The nanobody covered a mixed surface on a bacterial RNA-binding protein: a patch of strands bearing both charged and hydrophobic side chains, the loops beside them, and a helix that ran out into the C-terminal tail.

The target sequence: MSDHKGQIVRATAGRDKEGIFCVMGVEKETGRLLLADGKRRRAAHPKAKKPRHVETLTQPDRPFDHPAIQKLKQGEPVSDRELRRALAAFKEGITLGER

The starting nanobody: EVQLLESGGGEVQPGGSLRLSCAASGFTISDYGMSWYRQAPGKQREWVSVILRDGNTNYAESVKGRFTISRDNAKNTLYLQMSSLRAEDTAVYYCAKLILRGDKLFDYWGQGTLVTVKP

Co-folded model of the target and the binder:
């Protein structure tokens, strides 16, 4: 079973479609990913989504190198601001903005 | 003008291999995340693979271990190496440029190339 915590994903369905989120954990009974971005989906109230409704942008053995991701993987609480900063840094590294 | 032109599709026997190409013009491929999608007849378009600007890759579970995404920056071309092909891999394959607009990540689609894996 793959470790999903700390992975960064793009939602492919629903109201969050095209949004970028961090996986905060996995709902054990359903297998759904708990997603937050520190904006629309707050860290304290992540949204559960089926794995088939996300595209995973990072690998479990190569997580995004950021202090907030490290904290999350260690089981420490991560604030909305920390999460927003991590996702902003990630976005700058994955593709340029629209030109 | 941004253009993505897929090629390399065709008919192949089960267990066979193909390499798809996506020639990009109007932008520098290494500045963007790039992805492959596929759409079988009567089905929704399905994500296959992504390569990020920093070179990190990921794959849909159904193709892991069989498909490899790569790019040649000198040729401004994205590739999908497909091996161990199965009938369920039959689809039109599209490459896409990832475009970040605010907090959302969108796709700019190519024209597609047909892959048929014979029964």
């Amino acid at each position: 079973m793959s470790d999903h915590k700390g992975q960064i994903v793009r939602a492919t369905a629903g109201r969050d479609k095209e949004g970028i989120f961090c996986v905060m954990g996995v709902e054990k009974e359903t297998g759904r990913l708990l997603l937050a971005d520190g904006k629309r989906r707050r860290a304290a109230h992540p949204k559960a989504k089926k794995p088939r409704h996300v595209e995973t942008l990072t690998q479990p053995d190569r997580p995004f190198d950021h202090p907030a991701i490290q904290k999350l993987k260690q089981g420490e609480p991560v604030s909305d601001r920390e999460l927003r900063r991590a996702l902003a840094a990630f976005k700058e590294g994955i593709t340029l903005g629209e030109r | 003008e941004v253009q993505l032109l897929e090629s390399g599709g065709g008919e192949v026997q089960p267990g066979g291999s193909l390499r798809l190409s996506c020639a990009a013009s109007g932008f520098t491929i290494s500045d963007y995340g790039m992805s492959w999608y596929r759409q079988a007849p009567g089905k929704q378009r399905e994500w296959v693979s992504v390569i990020l600007r920093d070179g990190n890759t990921n794959y849909a579970e159904s193709v892991k271990g069989r498909f490899t995404i790569s790019r040649d920056n000198a040729k401004n071309t994205l590739y999908l190496q497909m091996s161990s092909l199965r009938a369920e891999d039959t689809a039109v394959y599209y490459c896409a440029k990832l475009i970040l607009r605010g907090d959302k990540l969108f796709d700019y689609w190519g024209q597609g190339t047909l892959v048929t894996v014979k029964p």

Every structure and every effect on binding described here was computed, not measured. Residues are numbered sequentially along each chain, so the binder's positions do not follow a standard antibody scheme.

In the starting model, the binder's CDR1 lay along target I94, T95 and L96, where the helix became the tail. CDR2 reached from that helix to the target segment from T56 to R62, while framework residues Y37 and W47 met target E55. CDR3 spanned target R10, E18, I20, K39, K91 and E98. Each step below was compared with the parent sequence, meaning the best design up to that point, and all mutations were in the binder.

The first step, D54R in CDR2, left predicted binding essentially unchanged. Aspartate had only grazed target G93 in the helix, and the longer arginine settled against it. Meanwhile, binder R53 lost its packing with target I94, and binder N56 lost its hydrogen bond to target R62. Gains and losses may have cancelled, and the starting design remained the parent sequence.

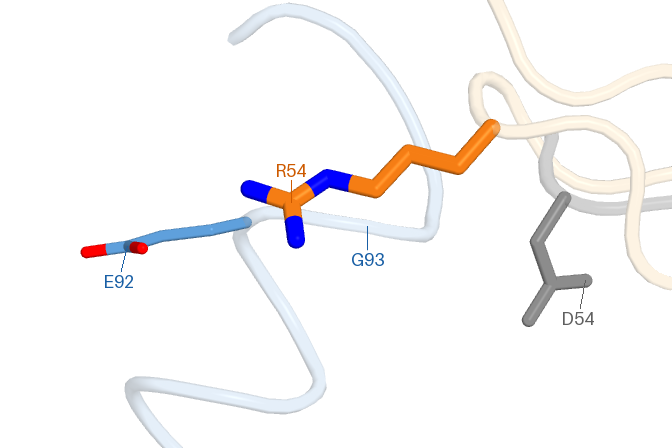
D54R beside target E92 and G93, with the old side chain in gray, the new one in orange and the target's residues in blue. Only one of the repeated predictions is pictured each time, with dashes for its possible hydrogen bonds; some don't hold up in repeat predictions, and the text doesn't count them.

D54N and T57H, made together in CDR2, were predicted to stabilize the complex. Asparagine 54 stayed as marginal to target G93 as aspartate had been. Histidine 57 kept the backbone hydrogen bond to target Q59 and added one through its side chain, and binder V50 came to rest against target L57. An imidazole ring can donate or accept a hydrogen bond, which suits a glutamine partner, but the gain could not be assigned to either mutation alone. Both were carried forward.

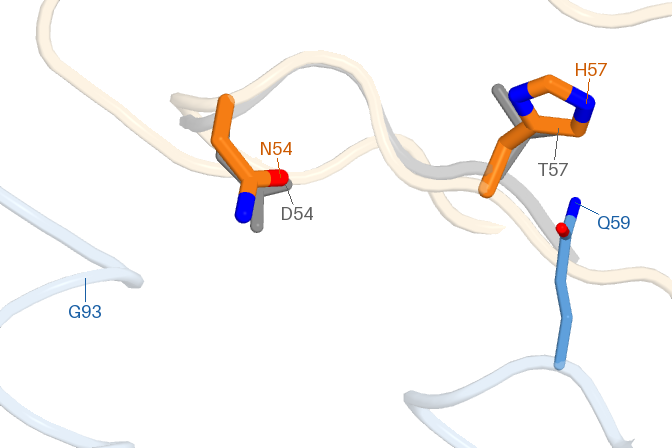
T57H and D54N with target Q59 and G93.

With N58L in CDR2, the modelled interaction was about as strong as before. Asparagine had hydrogen-bonded to the backbone of target T56 and T58. Leucine cannot do that with its side chain, and it leaned on target L57, T58 and Q59. Binder L98 and L105 gained contact with target T95 and L57, respectively, while binder V50 left L57. Polar contacts seemed to have been traded evenly for nonpolar ones, and the mutation was not kept.

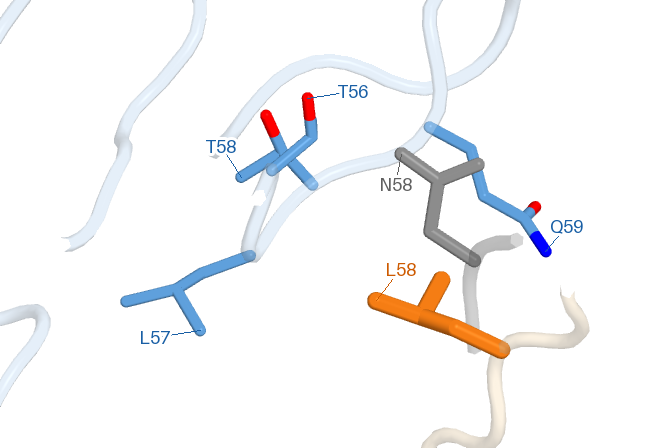
N58L alongside target T56, L57, T58 and Q59.

R53N, also in CDR2, made no appreciable difference to predicted binding. Arginine had lain along target G93, I94 and T95 and donated a hydrogen bond to the backbone of E92. The shorter asparagine bonded to the backbone of G93 and I94 and still touched I94. Elsewhere, binder W47 gained contact with target T56, and binder D31 lost its backbone bond to target L96. The end of a helix exposes backbone groups, which either polar side chain could apparently use. Arginine stayed.

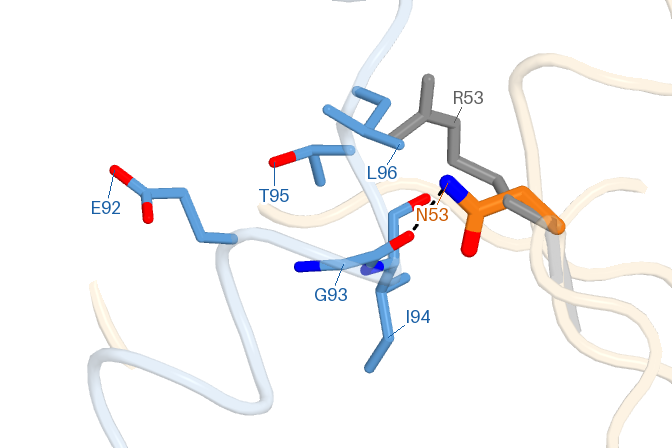
R53N next to the target stretch from E92 to L96.

The next step removed a CDR2 side chain with L52G, and the modelled interface held steady. Leucine had rested against target F90, whereas glycine only brushed G93 and I94. Binder N54, however, now lay against target G93 and hydrogen-bonded to its backbone, which may have made up for the missing hydrophobic contact. The parent sequence kept its leucine.

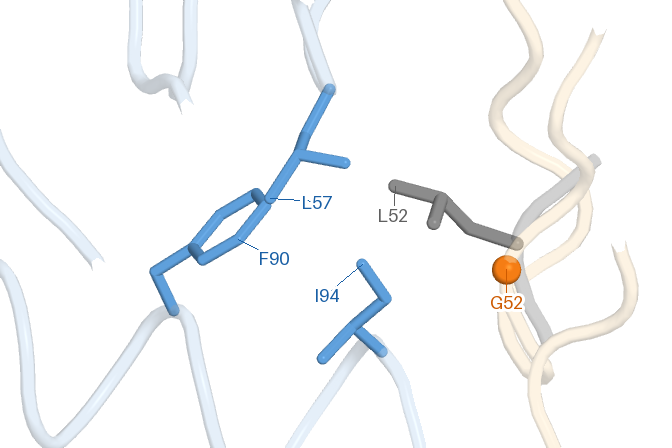
L52G with target L57, F90 and I94.

Combining H57T in CDR2 with R101K in CDR3 was predicted to weaken binding. Threonine still hydrogen-bonded to target Q59, although binder V50 lost touch with target L57. Arginine 101 had lain against target E98 in the tail and formed a salt bridge with it, while lysine, despite its matching charge, found no lasting partner in this model. Those losses were plausible causes, but the step did not separate the two mutations. Neither was kept.

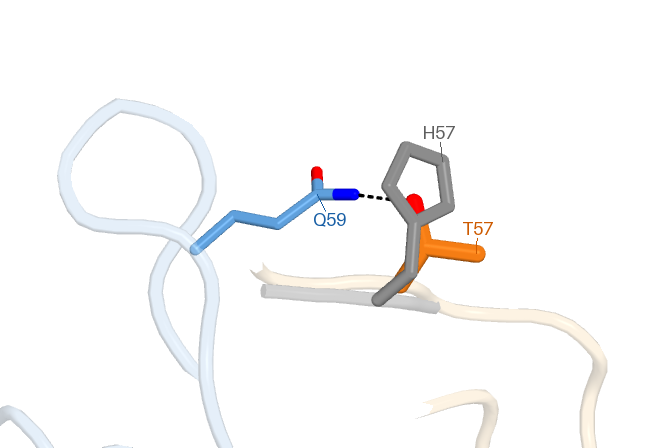
H57T beside target Q59.

L105N in CDR3 made the modelled interface deteriorate sharply. Leucine had sat among target I20, I94 and the side chain of R10, with its backbone hydrogen-bonded to R10 and E18. The variant could not be placed reliably on the target, so its own contacts were unknown. A likely explanation is that this largely nonpolar site offered an amide little in return for shedding its water. The mutation was discarded.

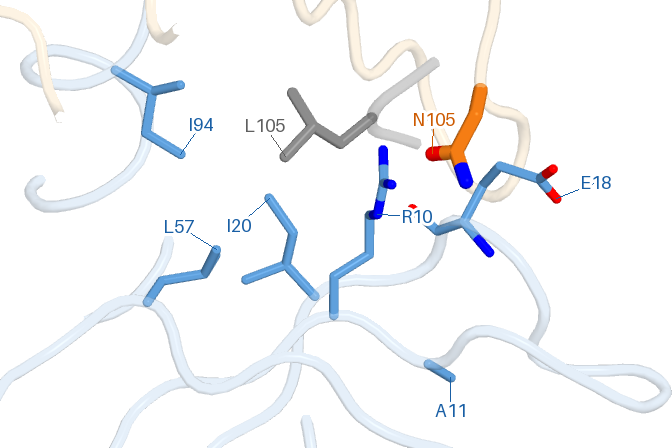
L105N laid onto the parent's pose, with target R10, A11, E18, I20, L57 and I94.

In CDR1, D31Y left predicted binding about where it was. Tyrosine, like aspartate, touched target L96 and made a backbone-to-backbone hydrogen bond with it, although binder R53 slipped off target T95. A main-chain bond does not require a particular side chain, which probably explains why so large a chemical change mattered so little. Aspartate was retained.

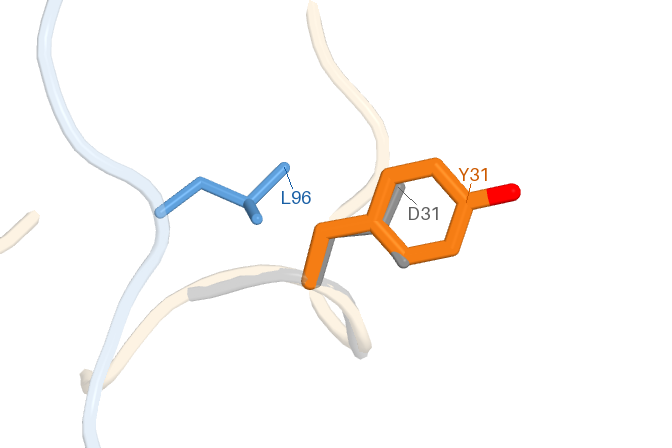
D31Y next to target L96.

The step to N58A in CDR2 improved predicted binding. Alanine gave up asparagine's hydrogen bonds to the target backbone and fitted against T56, T58 and Q59. Around it, binder W47 reached target T56, binder L105 reached target L57, and binder R53 gained a backbone bond to target G93. Since leucine had brought no benefit here, small size probably mattered more than hydrophobicity, perhaps by letting the surfaces settle together. A58 entered the parent sequence.

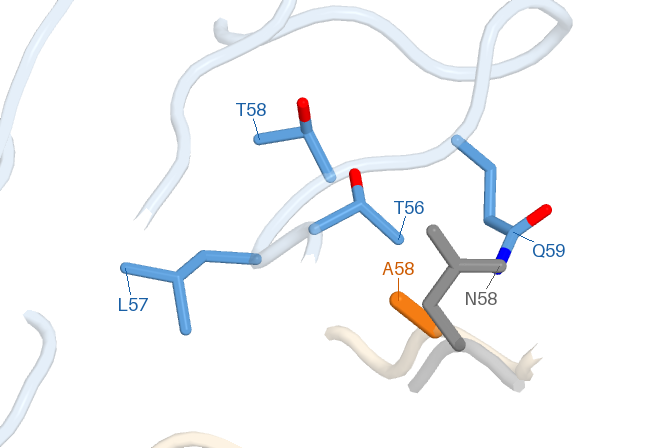
N58A alongside target T56, L57, T58 and Q59.

K104V in CDR3 was predicted to destabilize the complex. Valine touched target E18 as lysine had, but the neighbouring binder F106 lost its own contact with that glutamate. Valine branches close to the backbone and may have disturbed the shape of the loop. It also removed a positive charge near E18, though lysine had formed no salt bridge there. The mutation was dropped.

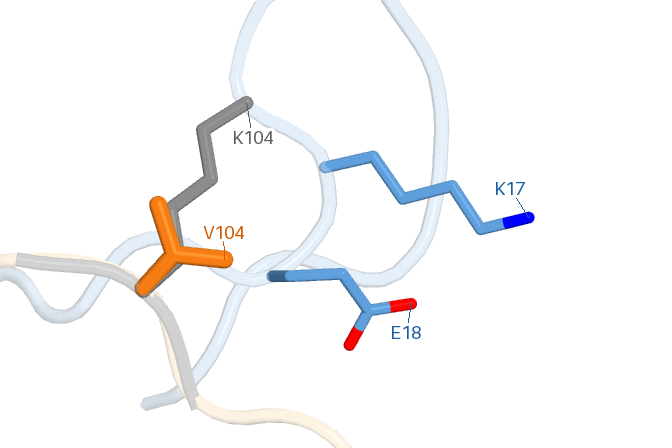
K104V with target K17 and E18.

When G33A added a methyl group in CDR1, the modelled interaction got stronger. Alanine kept the backbone bond to target I94 and regained one to target T95 that had been present in the starting design. Binder R53 lost its hydrogen bonds to target E92 and G93, and binder L105 lost contact with target I94, so the contacts alone did not explain the gain. Alanine is less flexible than glycine and may have steadied the loop against the target backbone. It was carried forward.

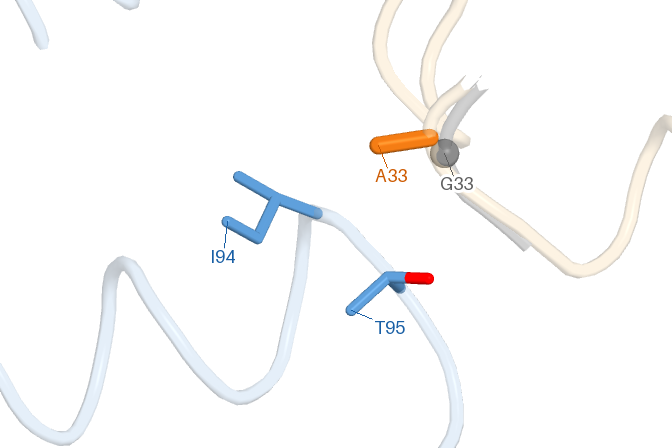
G33A beside target I94 and T95.

Predicted binding was unchanged by K104R in CDR3. Arginine stayed against target E18, formed a salt bridge with it and hydrogen-bonded to the backbone of target K17. Such additions look attractive, but charged groups pay for them by losing water and freedom of movement, which may have consumed the benefit. The parent sequence kept lysine.

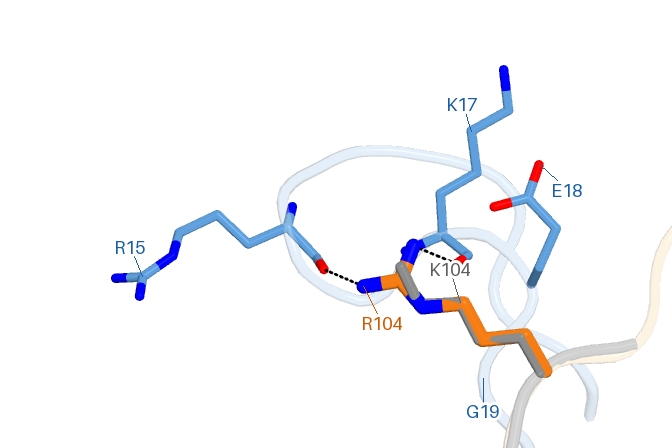
K104R with target R15, K17, E18 and G19.

A pair of CDR3 mutations, R101K and K104L, neither strengthened nor weakened the modelled interaction. This time lysine 101 preserved both the contact and the salt bridge with target E98, suggesting that either basic residue could serve if it reached the glutamate. Leucine 104 lay against target E18 without displacing binder F106. A positive charge at 104 therefore seemed dispensable, and valine's trouble looked more like a matter of shape. The pair was not adopted.

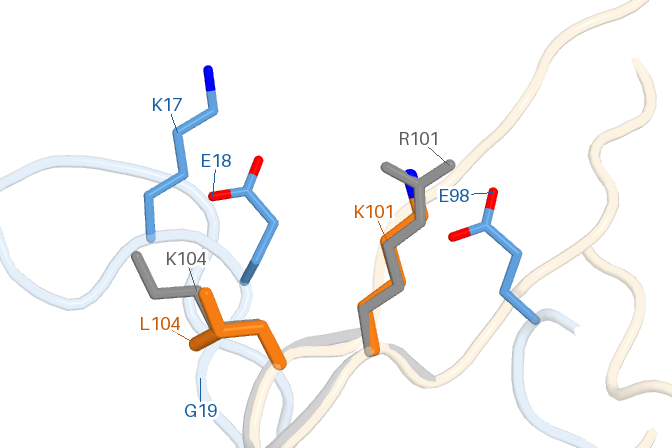
K104L and R101K with target K17, E18, G19 and E98.

D31Q in CDR1 together with H57T in CDR2 left the modelled interface about as good as the parent's. Glutamine reproduced aspartate's contacts with target L96, as tyrosine had. In this parent sequence histidine 57 hydrogen-bonded to target R62, and threonine gave that up for a glancing contact with Q59. That bond apparently contributed little, unless glutamine offset its loss. The parent sequence stood.

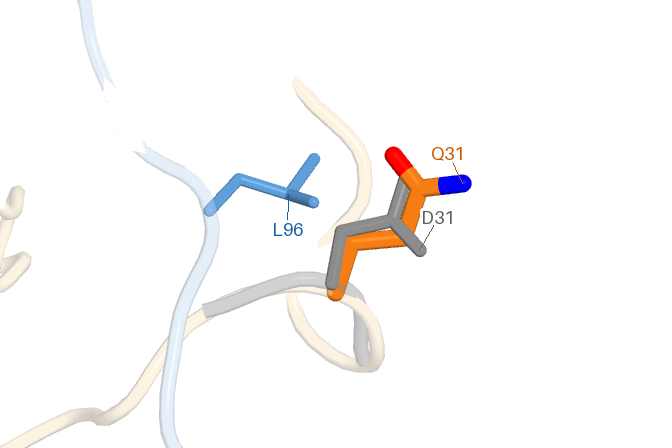
D31Q next to target L96.

Pairing A33G in CDR1 with H57T in CDR2 reduced predicted binding. Glycine kept the backbone bond to target I94 but lost the one to T95, and threonine again let go of target R62. Binder I99 came away from target G97, while binder L105 regained target I94. Because H57T had just been tolerated and alanine 33 had helped on its own, the return to glycine was the likelier cause. Both mutations were set aside.

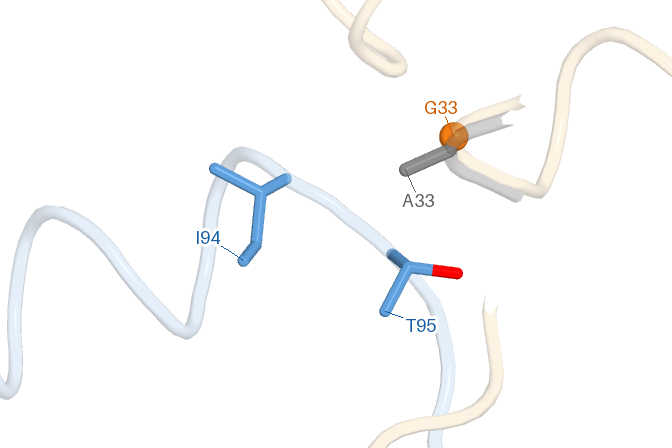
A33G beside target I94 and T95.

L52Y in CDR2 was predicted to weaken binding greatly. Tyrosine kept leucine's contacts with target F90 and I94, added G93, and hydrogen-bonded to the backbone of target L57. Its surroundings shifted, however. Binder Y32 moved from target L96 to T95, binder A33 pressed against target I94 but lost its bond to T95, and framework Y37 lost its bond to target E55. Since glycine had been tolerated here, the ring was probably too bulky and pushed other parts of the interface out of place. Leucine stayed.

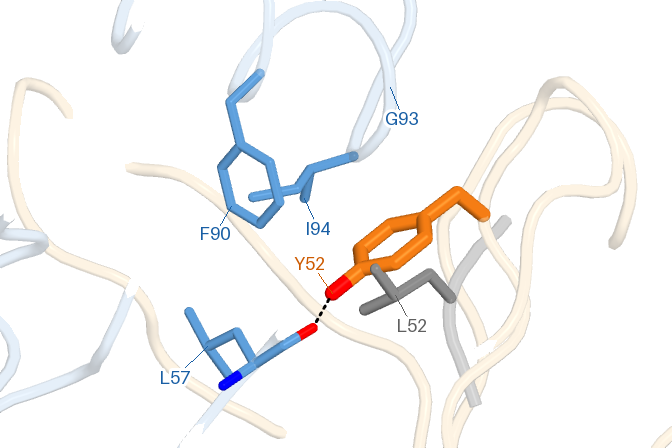
L52Y among target L57, F90, G93 and I94.

With R53Q in CDR2 and K104Y in CDR3, the modelled interaction got weaker. Glutamine held on to target I94 but no longer covered T95 and L96 as arginine had. Tyrosine spread over target E18 and G19, and binder D103 drew closer to target K39, while binder A58 and I99 lost target Q59 and G97, respectively. Thinner coverage of the tail may have been responsible, but neither mutation was tested alone, and neither was kept.

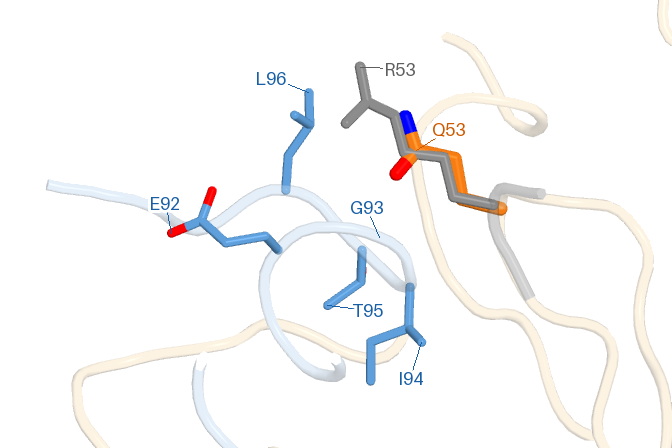
R53Q next to the target stretch from E92 to L96.

A33G in CDR1 and Y59V in CDR2 were together predicted to destabilize the complex. Position 59 hardly met the target as either tyrosine or valine. With glycine at 33, the bond to target T95 and the contact between binder I99 and target G97 disappeared again. New hydrogen bonds from binder R53 to target E92 and G93, and a salt bridge from binder K97 to target E98, did not compensate. The repeated pattern pointed to glycine, although valine could have contributed, and the parent sequence was retained.

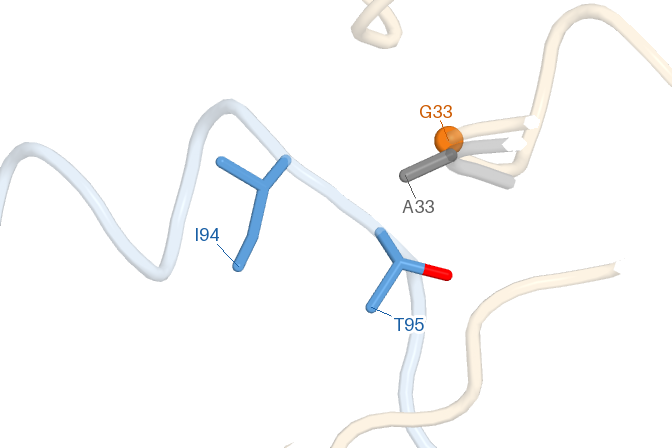
A33G with target I94 and T95.

R53H in CDR2 with L105R in CDR3 reduced predicted binding severely. In the parent, arginine 53 had lain along target I94, T95 and L96, and leucine 105 had nestled among target R10, I20 and L57. The variant had no trustworthy modelled position on the target. Arginine at 105 would put a positive charge in a largely nonpolar site beside target R10, which fits the earlier result with asparagine, though a share for R53H could not be excluded. Neither was carried forward.

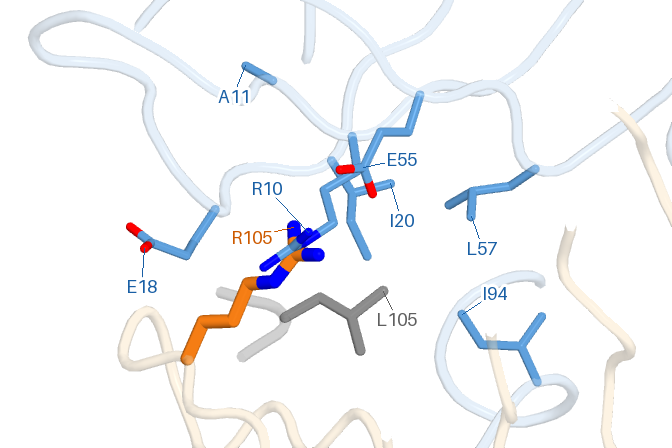
L105R laid onto the parent's pose, with target R10, A11, E18, I20, E55, L57 and I94.

The best design of the series was the parent sequence established by G33A, which also carried D54N, T57H and N58A. Its predicted binding was far stronger than that of the start, and its interface was modelled with confidence.

Its sequence: EVQLLESGGGEVQPGGSLRLSCAASGFTISDYAMSWYRQAPGKQREWVSVILRNGNHAYAESVKGRFTISRDNAKNTLYLQMSSLRAEDTAVYYCAKLILRGDKLFDYWGQGTLVTVKP

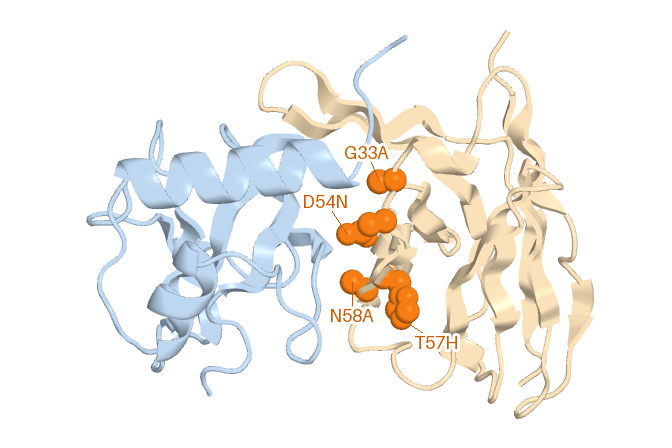
The whole final complex, with the target in pale blue, the binder in pale orange and the side chains that differ from the start as orange spheres.

The predictions favored a binder that followed the target's backbone at the end of the helix and filled the nonpolar patch on its strands. Leucine at binder position 105 occupied that patch, among target R10, I20 and L57. Alanine was preferred at 33, beside target I94 and T95, and at 58, against target T56, T58 and Q59. Asparagine 54 and histidine 57 helped as a pair. Around these, binder R101 paired with target E98, D103 with target K39 and K91, and D107 with target R10, while framework Y37 and W47 met target E55, although of these positions only 101 was varied.

The models allowed more freedom at binder position 31, which bonded through its backbone, at 53, where asparagine could replace arginine, and at 104, where lysine, arginine or leucine served. They disfavored a polar or charged residue at 105, a bulky tyrosine at 52, glycine at 33 and valine at 104. An added contact was no guarantee of stronger predicted binding, and a side chain had to be judged by its effect on its neighbours as well.